Interviewer: The target is a DUF1540 domain-containing protein from Eubacteriales, possibly a single domain of it: MPFLSCSAVKCIYNEDNYCRKGDILVEGNQAQEACETCCSSFREDEGGMTAKNSAGEPSGKIQVDCTACNCRYNENEKCQAGQIAIAGSSACQCRQTECSTFSKE

The starting design is a 66-residue minibinder: NRLSPRQREMLRRIAVINAEEYGDAKDRFREALASGESSPEEIEAMRAMLRMHRAFERRLDALLAQ

Predicted complex (target, then binder):
Amino acid sequence: MPFLSCSAVKCIYNEDNYCRKGDILVEGNQAQEACETCCSSFREDEGGMTAKNSAGEPSGKIQVDCTACNCRYNENEKCQAGQIAIAGSSACQCRQTECSTFSKE
Amino acid sequence: NRLSPRQREMLRRIAVINAEEYGDAKDRFREALASGESSPEEIEAMRAMLRMHRAFERRLDALLAQ
């Protein structure tokens, strides 16, 4: 399970660059570069009633599911990297984030 | 040089606009991939646009960290 650092500070799951969600999904089908990926688990804190309320304690290591099958760390749609970084310091939507650790095979 | 409060606010607004444009560009890119109708040159131009927006965000973050 990767150690996660997340710069998307507007996400309701972000606490001091850690993620309070137990797992995330990185989307990037057909991605050739990191900027073509995103964290689809991102949720802006808008007080919506449909927000996932299963957030736990912040964790460095989390489960990362990933559709970016061209990434060298992807194995059976799971991330095998030791460490990953999610970028998007100004993001208020998931499509404005990326997995900056993505590396094409 | 340290930024004034007004300069910081302006850069934060620019960073939000850049993030919005990046998201819109990513939507267009995903749409172009799904359609299969774009040329390799058009696809590469869209990738370059995505890279430009991310690089600009990194530059803005560096300025705001001063």

How does it sit?

Designer: All structures and binding outcomes here come from computation, not measurement. Two binder helices meet the target. On the first, K26 hydrogen-bonds to the backbone of target C35, T37, R95 and T97, while G23, D24 and D27 surround target R95. On the second, R47 and R51 form salt bridges with target E36 and E33, and E57 and D61 reach the target's G88–S90 loop.

Interviewer: Each variant builds on, and is compared with, the best design so far. What does N1G+Q7E+A25T do?

Designer: Predicted binding is stronger, so all three replacements carry forward. Neither N1, in the opening loop, nor Q7 and A25, on the first helix, steadily touches the target, and nor do their replacements. Binder E57 gains hydrogen bonds to the backbone of target S89 and S90, suggesting an indirect effect that can't be assigned to any one replacement.

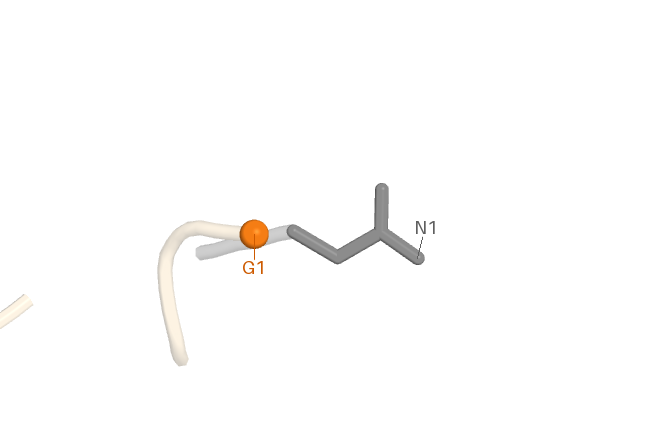
N1G, with no target residue near enough to draw; close-ups show old side chains in gray, new ones in orange and target residues in blue. Dashes in these pictures mark polar contacts in a single prediction; some don't hold up in repeat predictions, and the text doesn't count them.

Interviewer: What about K26R+R47H+L50R?

Designer: Predicted affinity decreases sharply, and the binder has no reliable placement. The combination alters K26's backbone bonding, R47's salt bridge to target E36 and L50's packing against target C35. Any of these could be responsible.

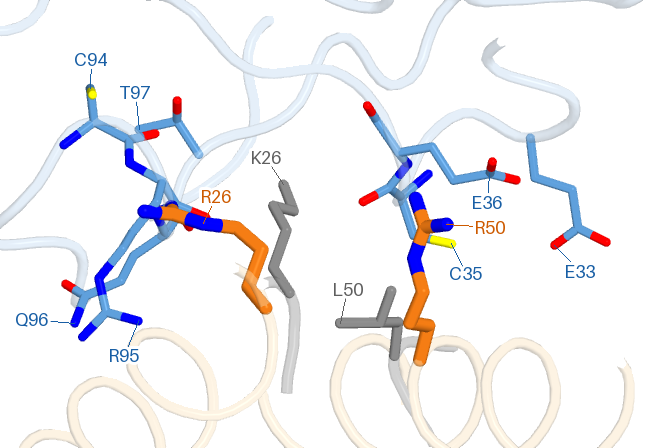
K26R and L50R, overlaid on the earlier pose, near target C35, E36, R95 and T97.

Interviewer: And A15K, on the first helix?

Designer: It is predicted to impair binding severely. Alanine only grazes target S90. Lysine packs against it and hydrogen-bonds to target S89, but binder E57 loses its bond to the S90 backbone. A long side chain may crowd this loop despite adding contacts.

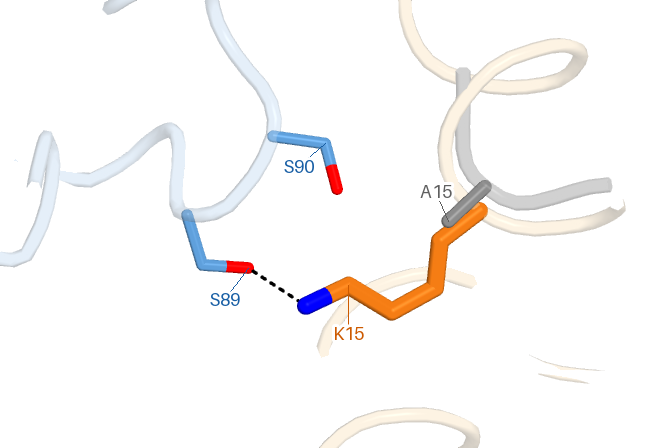
A15K beside target S89 and S90.

Interviewer: How does Y22K fare?

Designer: Predicted binding is weaker. The first-helix tyrosine hydrogen-bonds to target E98 and the C35 backbone, and rests against Q96. Lysine keeps only the Q96 contact, adding a bond to its backbone, while binder A19 and R54 lose theirs. It may be displacing useful interactions.

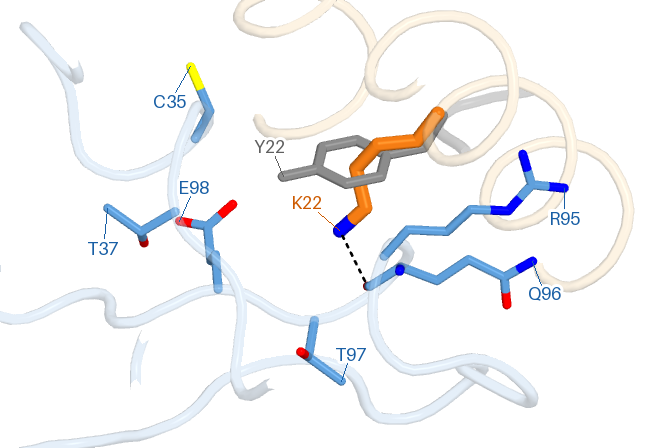
Y22K among target C35, Q96 and E98.

Interviewer: What happens with E57F, on the second helix?

Designer: This is predicted to be very harmful. Glutamate packs against target G88 and accepts hydrogen bonds from the S89 and S90 backbone. Phenylalanine cannot make those bonds and merely brushes S90, so a hydrophobic ring seems a poor match for this polar loop.

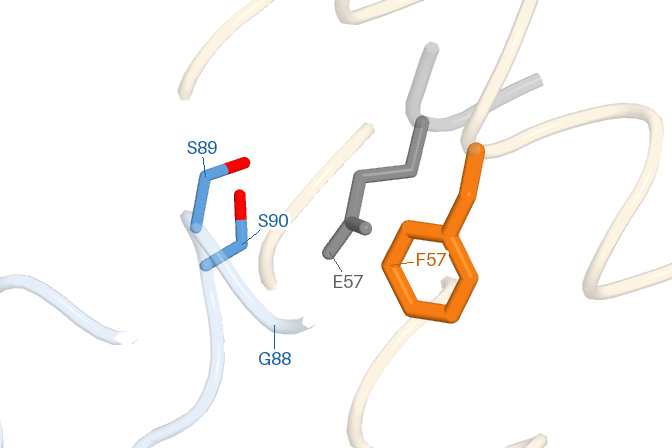
E57F at the target's G88–S90 loop.

Interviewer: And R54Y, on the same helix?

Designer: Predicted affinity is essentially unchanged, and arginine stays. It packs against target A87 and E98, forms a salt bridge with E98 and bonds to the Q96 backbone. Tyrosine instead lies against C35 and E98, and binder A19 and Y22 gain packing, which may offset the lost bonds.

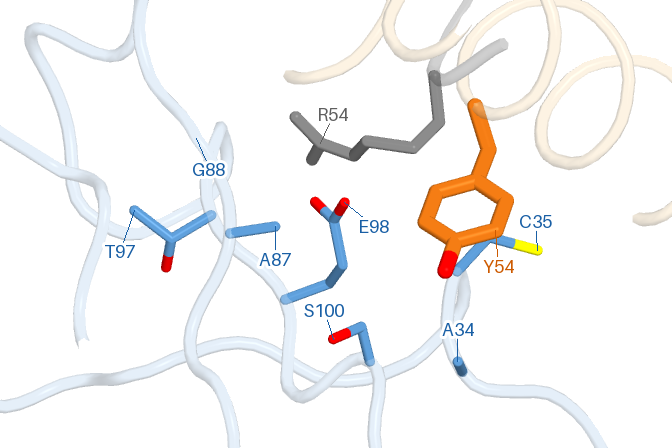
R54Y near target C35, A87 and E98.

Interviewer: What does R30W do, on the first helix?

Designer: Predicted affinity decreases. Arginine only skims target C38 and R95, whereas tryptophan packs against C38 and bonds to the E36 backbone. However, binder G23 and E57 lose bonds to target R95 and S90, respectively. The bulky ring may nudge the binder away from better contacts.

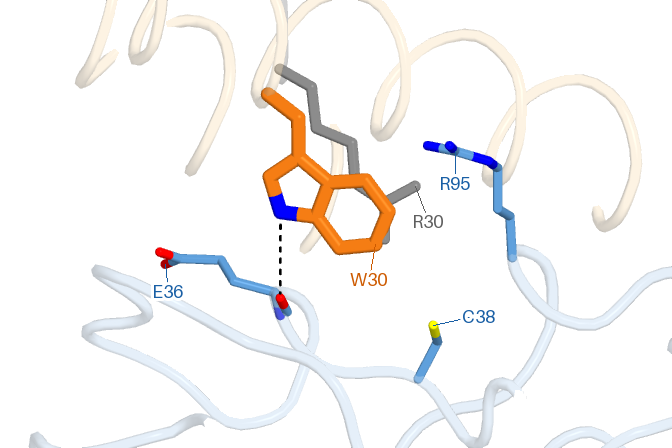
R30W beside target E36, C38 and R95.

Interviewer: How about A15E?

Designer: Predicted binding is much weaker. Glutamate grazes target S90 just as alanine does, so the contacts don't explain the drop. Since both charges fare badly here, the trouble may be size or the presence of any charge.

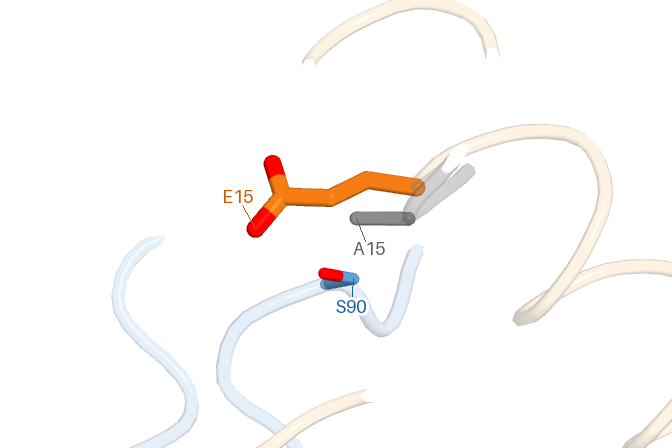
A15E next to target S90.

Interviewer: And R54N?

Designer: It is predicted to impair binding greatly. Asparagine hydrogen-bonds to target E98 but gives up arginine's salt bridge, packing and bond to the Q96 backbone. Those losses may not be the cause, though. Asparagine's poor fit to helices could contribute.

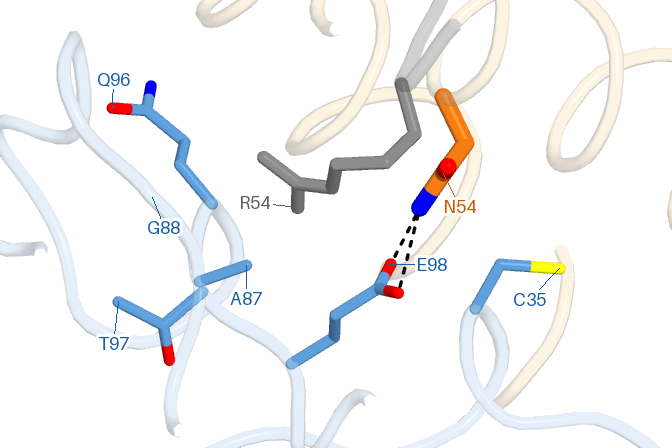
R54N near target A87, Q96 and E98.

Interviewer: What is the effect of G23N?

Designer: Predicted affinity falls steeply, with no dependable pose for the complex. This first-helix glycine hydrogen-bonds through its backbone to target R95. Such a close approach plausibly leaves no room for asparagine's side chain.

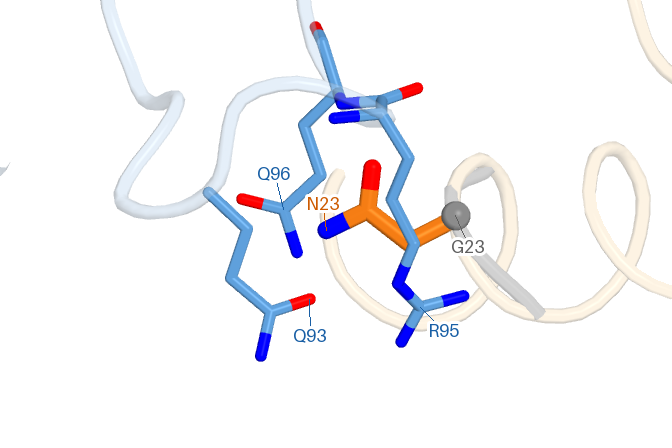
G23N, superimposed on the earlier pose, near target Q93, R95 and Q96.

Interviewer: How does Y22N compare?

Designer: It is predicted to be harmless, with no real gain, so tyrosine stays. Asparagine loses the bonds to target C35 and E98 and only lightly touches Q96. Tyrosine's contacts therefore look dispensable, and lysine's penalty more likely reflects its charge or its disturbance of neighbors.

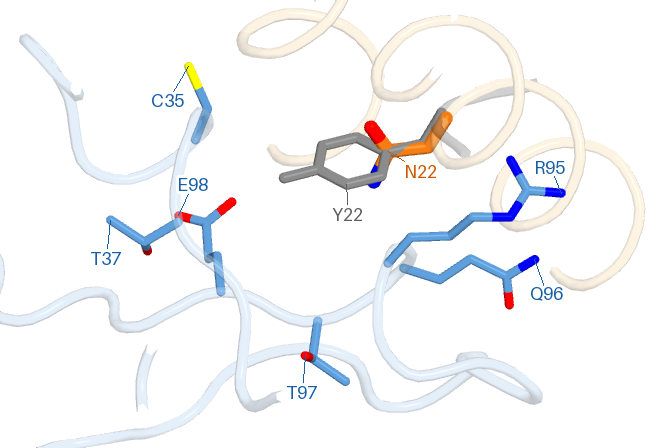
Y22N near target C35, Q96 and E98.

Interviewer: What about L33Q, on the first helix?

Designer: This is predicted to improve binding, and the variant becomes the best design so far. Leucine makes no lasting contact, while glutamine just reaches target Q30 and E36. A polar side chain may suit this polar rim, although such faint contacts explain little.

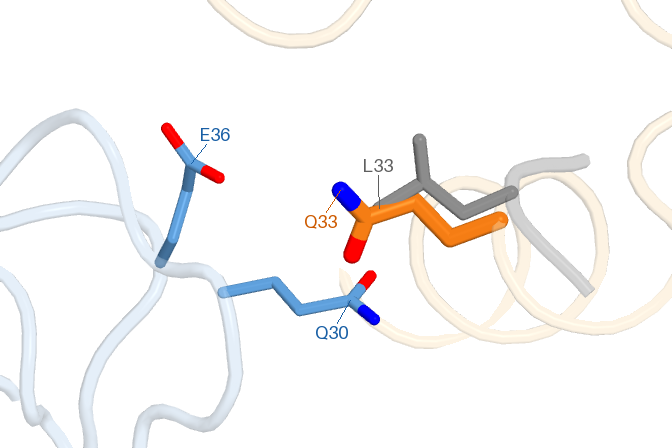
L33Q near target Q30 and E36.

Interviewer: And E57H?

Designer: Predicted binding is far weaker. Histidine bonds to target S89 and packs against S90, but loses glutamate's bonds to their backbone. Binder K26 also loses its bond to target C35 and its packing against R95. As with phenylalanine, a ring here seems to unsettle the wider interface.

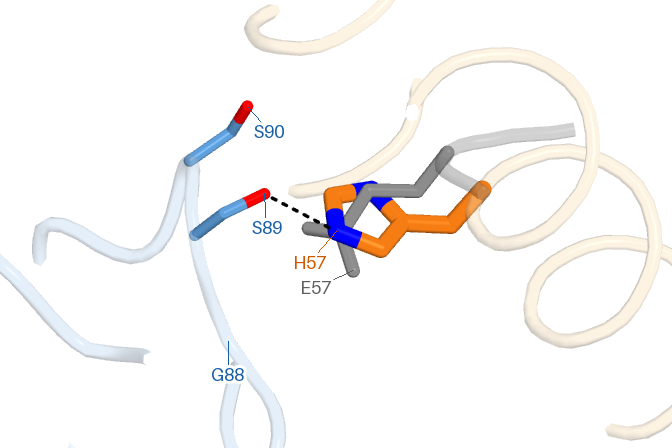
E57H beside target G88, S89 and S90.

Interviewer: What does D27K do?

Designer: It is predicted to be highly harmful. On the first helix, aspartate packs against target R95 and forms a salt bridge with it. Lysine still packs there, but sets a positive charge beside another, which probably turns attraction into repulsion. Binder R47 also loses packing against target E33 and E36.

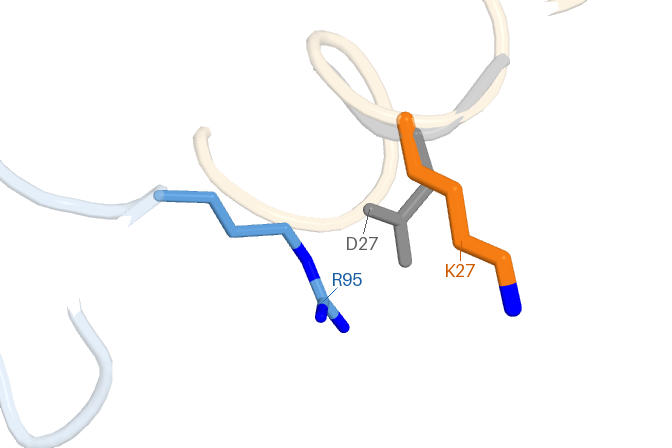
D27K against target R95.

Interviewer: How does R54S fare?

Designer: Predicted affinity increases, and serine is carried forward. It trades arginine's salt bridge, packing and backbone bond for a hydrogen bond to target E98, while binder Y22 gains packing against target C35. A compact side chain might let the helices settle differently. Yet asparagine shows the same two contacts and fares badly, so contacts alone don't explain the gain.

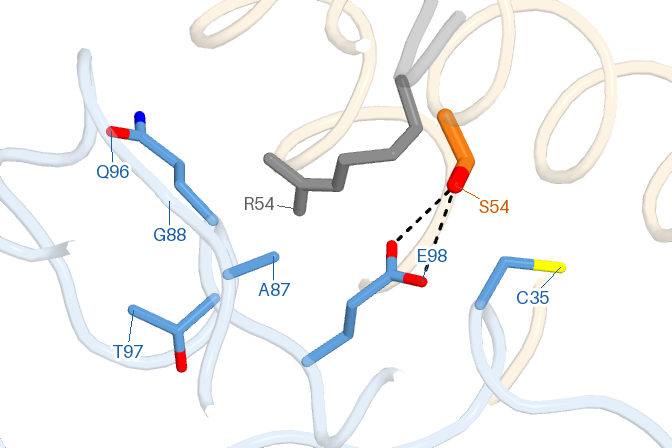
R54S near target C35, Q96 and E98.

Interviewer: What about R30N+R47K+E57D?

Designer: Together they are predicted to impair binding. In the best design so far, R30 bonds to the backbone of target E36, and asparagine loses that bond, only brushing R95. Lysine at 47 still packs against target E36 but loses the salt bridge and the packing against Q32 and E33. E57 now only skims the target's G88–S90 loop, and aspartate skims just G88. The loosened hold around E36 is a plausible cause, but no replacement is isolated.

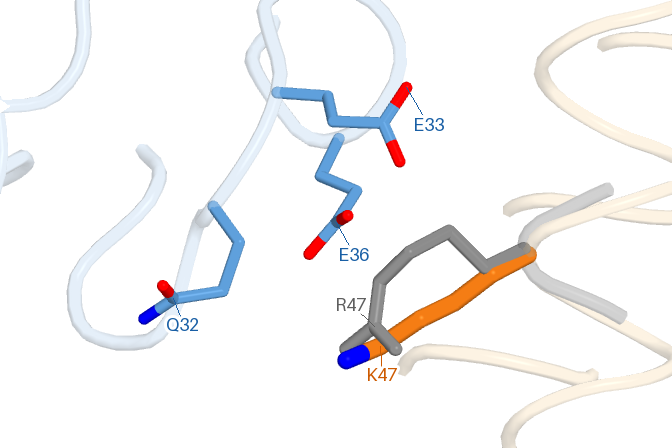
R47K beside target Q32, E33 and E36.

Interviewer: And L50I, on the second helix?

Designer: Predicted binding is weaker. Both side chains pack against target C35. Binder E57 regains its bonds to the target loop and K26 gains packing against target E36, but R30 loses its bond to the E36 backbone. Isoleucine branches closer to the backbone, which may shift the fit.

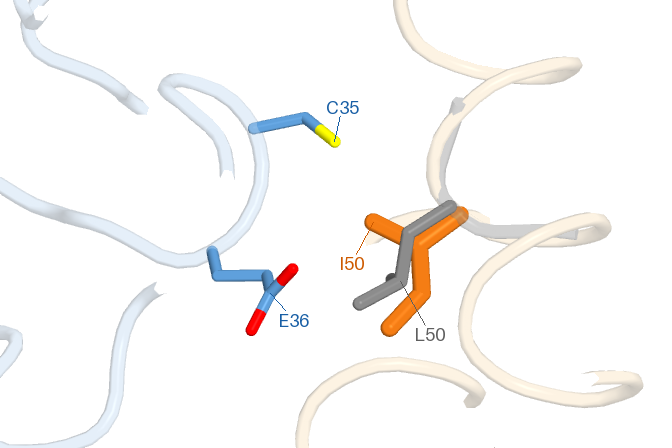
L50I near target C35 and E36.

Interviewer: Which design is best overall?

Designer: The one carrying N1G+Q7E+A25T+L33Q+R54S. Its predicted binding is much stronger than the starting design's, and its interface is modelled with confidence.

Its sequence is: GRLSPREREMLRRIAVINAEEYGDTKDRFREAQASGESSPEEIEAMRAMLRMHSAFERRLDALLAQ

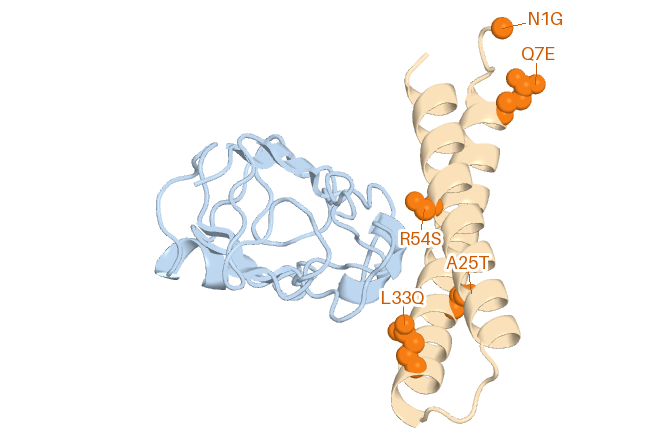
The final complex, with the target in pale blue, the binder in pale orange and side chains that differ from the start as orange spheres.

Interviewer: So what does this target want from a binder?

Designer: The predictions favor a close, acidic cradle for target R95, with glycine at binder position 23 and aspartates at 24 and 27. Beside it, K26 bonds to the target backbone. R47 and R51 complement the target's acidic E36 and E33, R30 bonds to the E36 backbone, and leucine at 50 covers target C35 better than isoleucine. D24 and R51 are never varied, and K26 and R47 change only in combinations, so their case rests mainly on contacts.

Elsewhere on the binder, the predictions favor alanine at 15, glutamine at 33, serine at 54 facing target E98, and glutamate at 57. Position 22 accepts tyrosine or asparagine. They argue against lysine at 22 or 27, long charged side chains at 15, asparagine at 23 or 54, tryptophan at 30 and rings at 57. A new contact is best judged by what it costs the rest of the interface.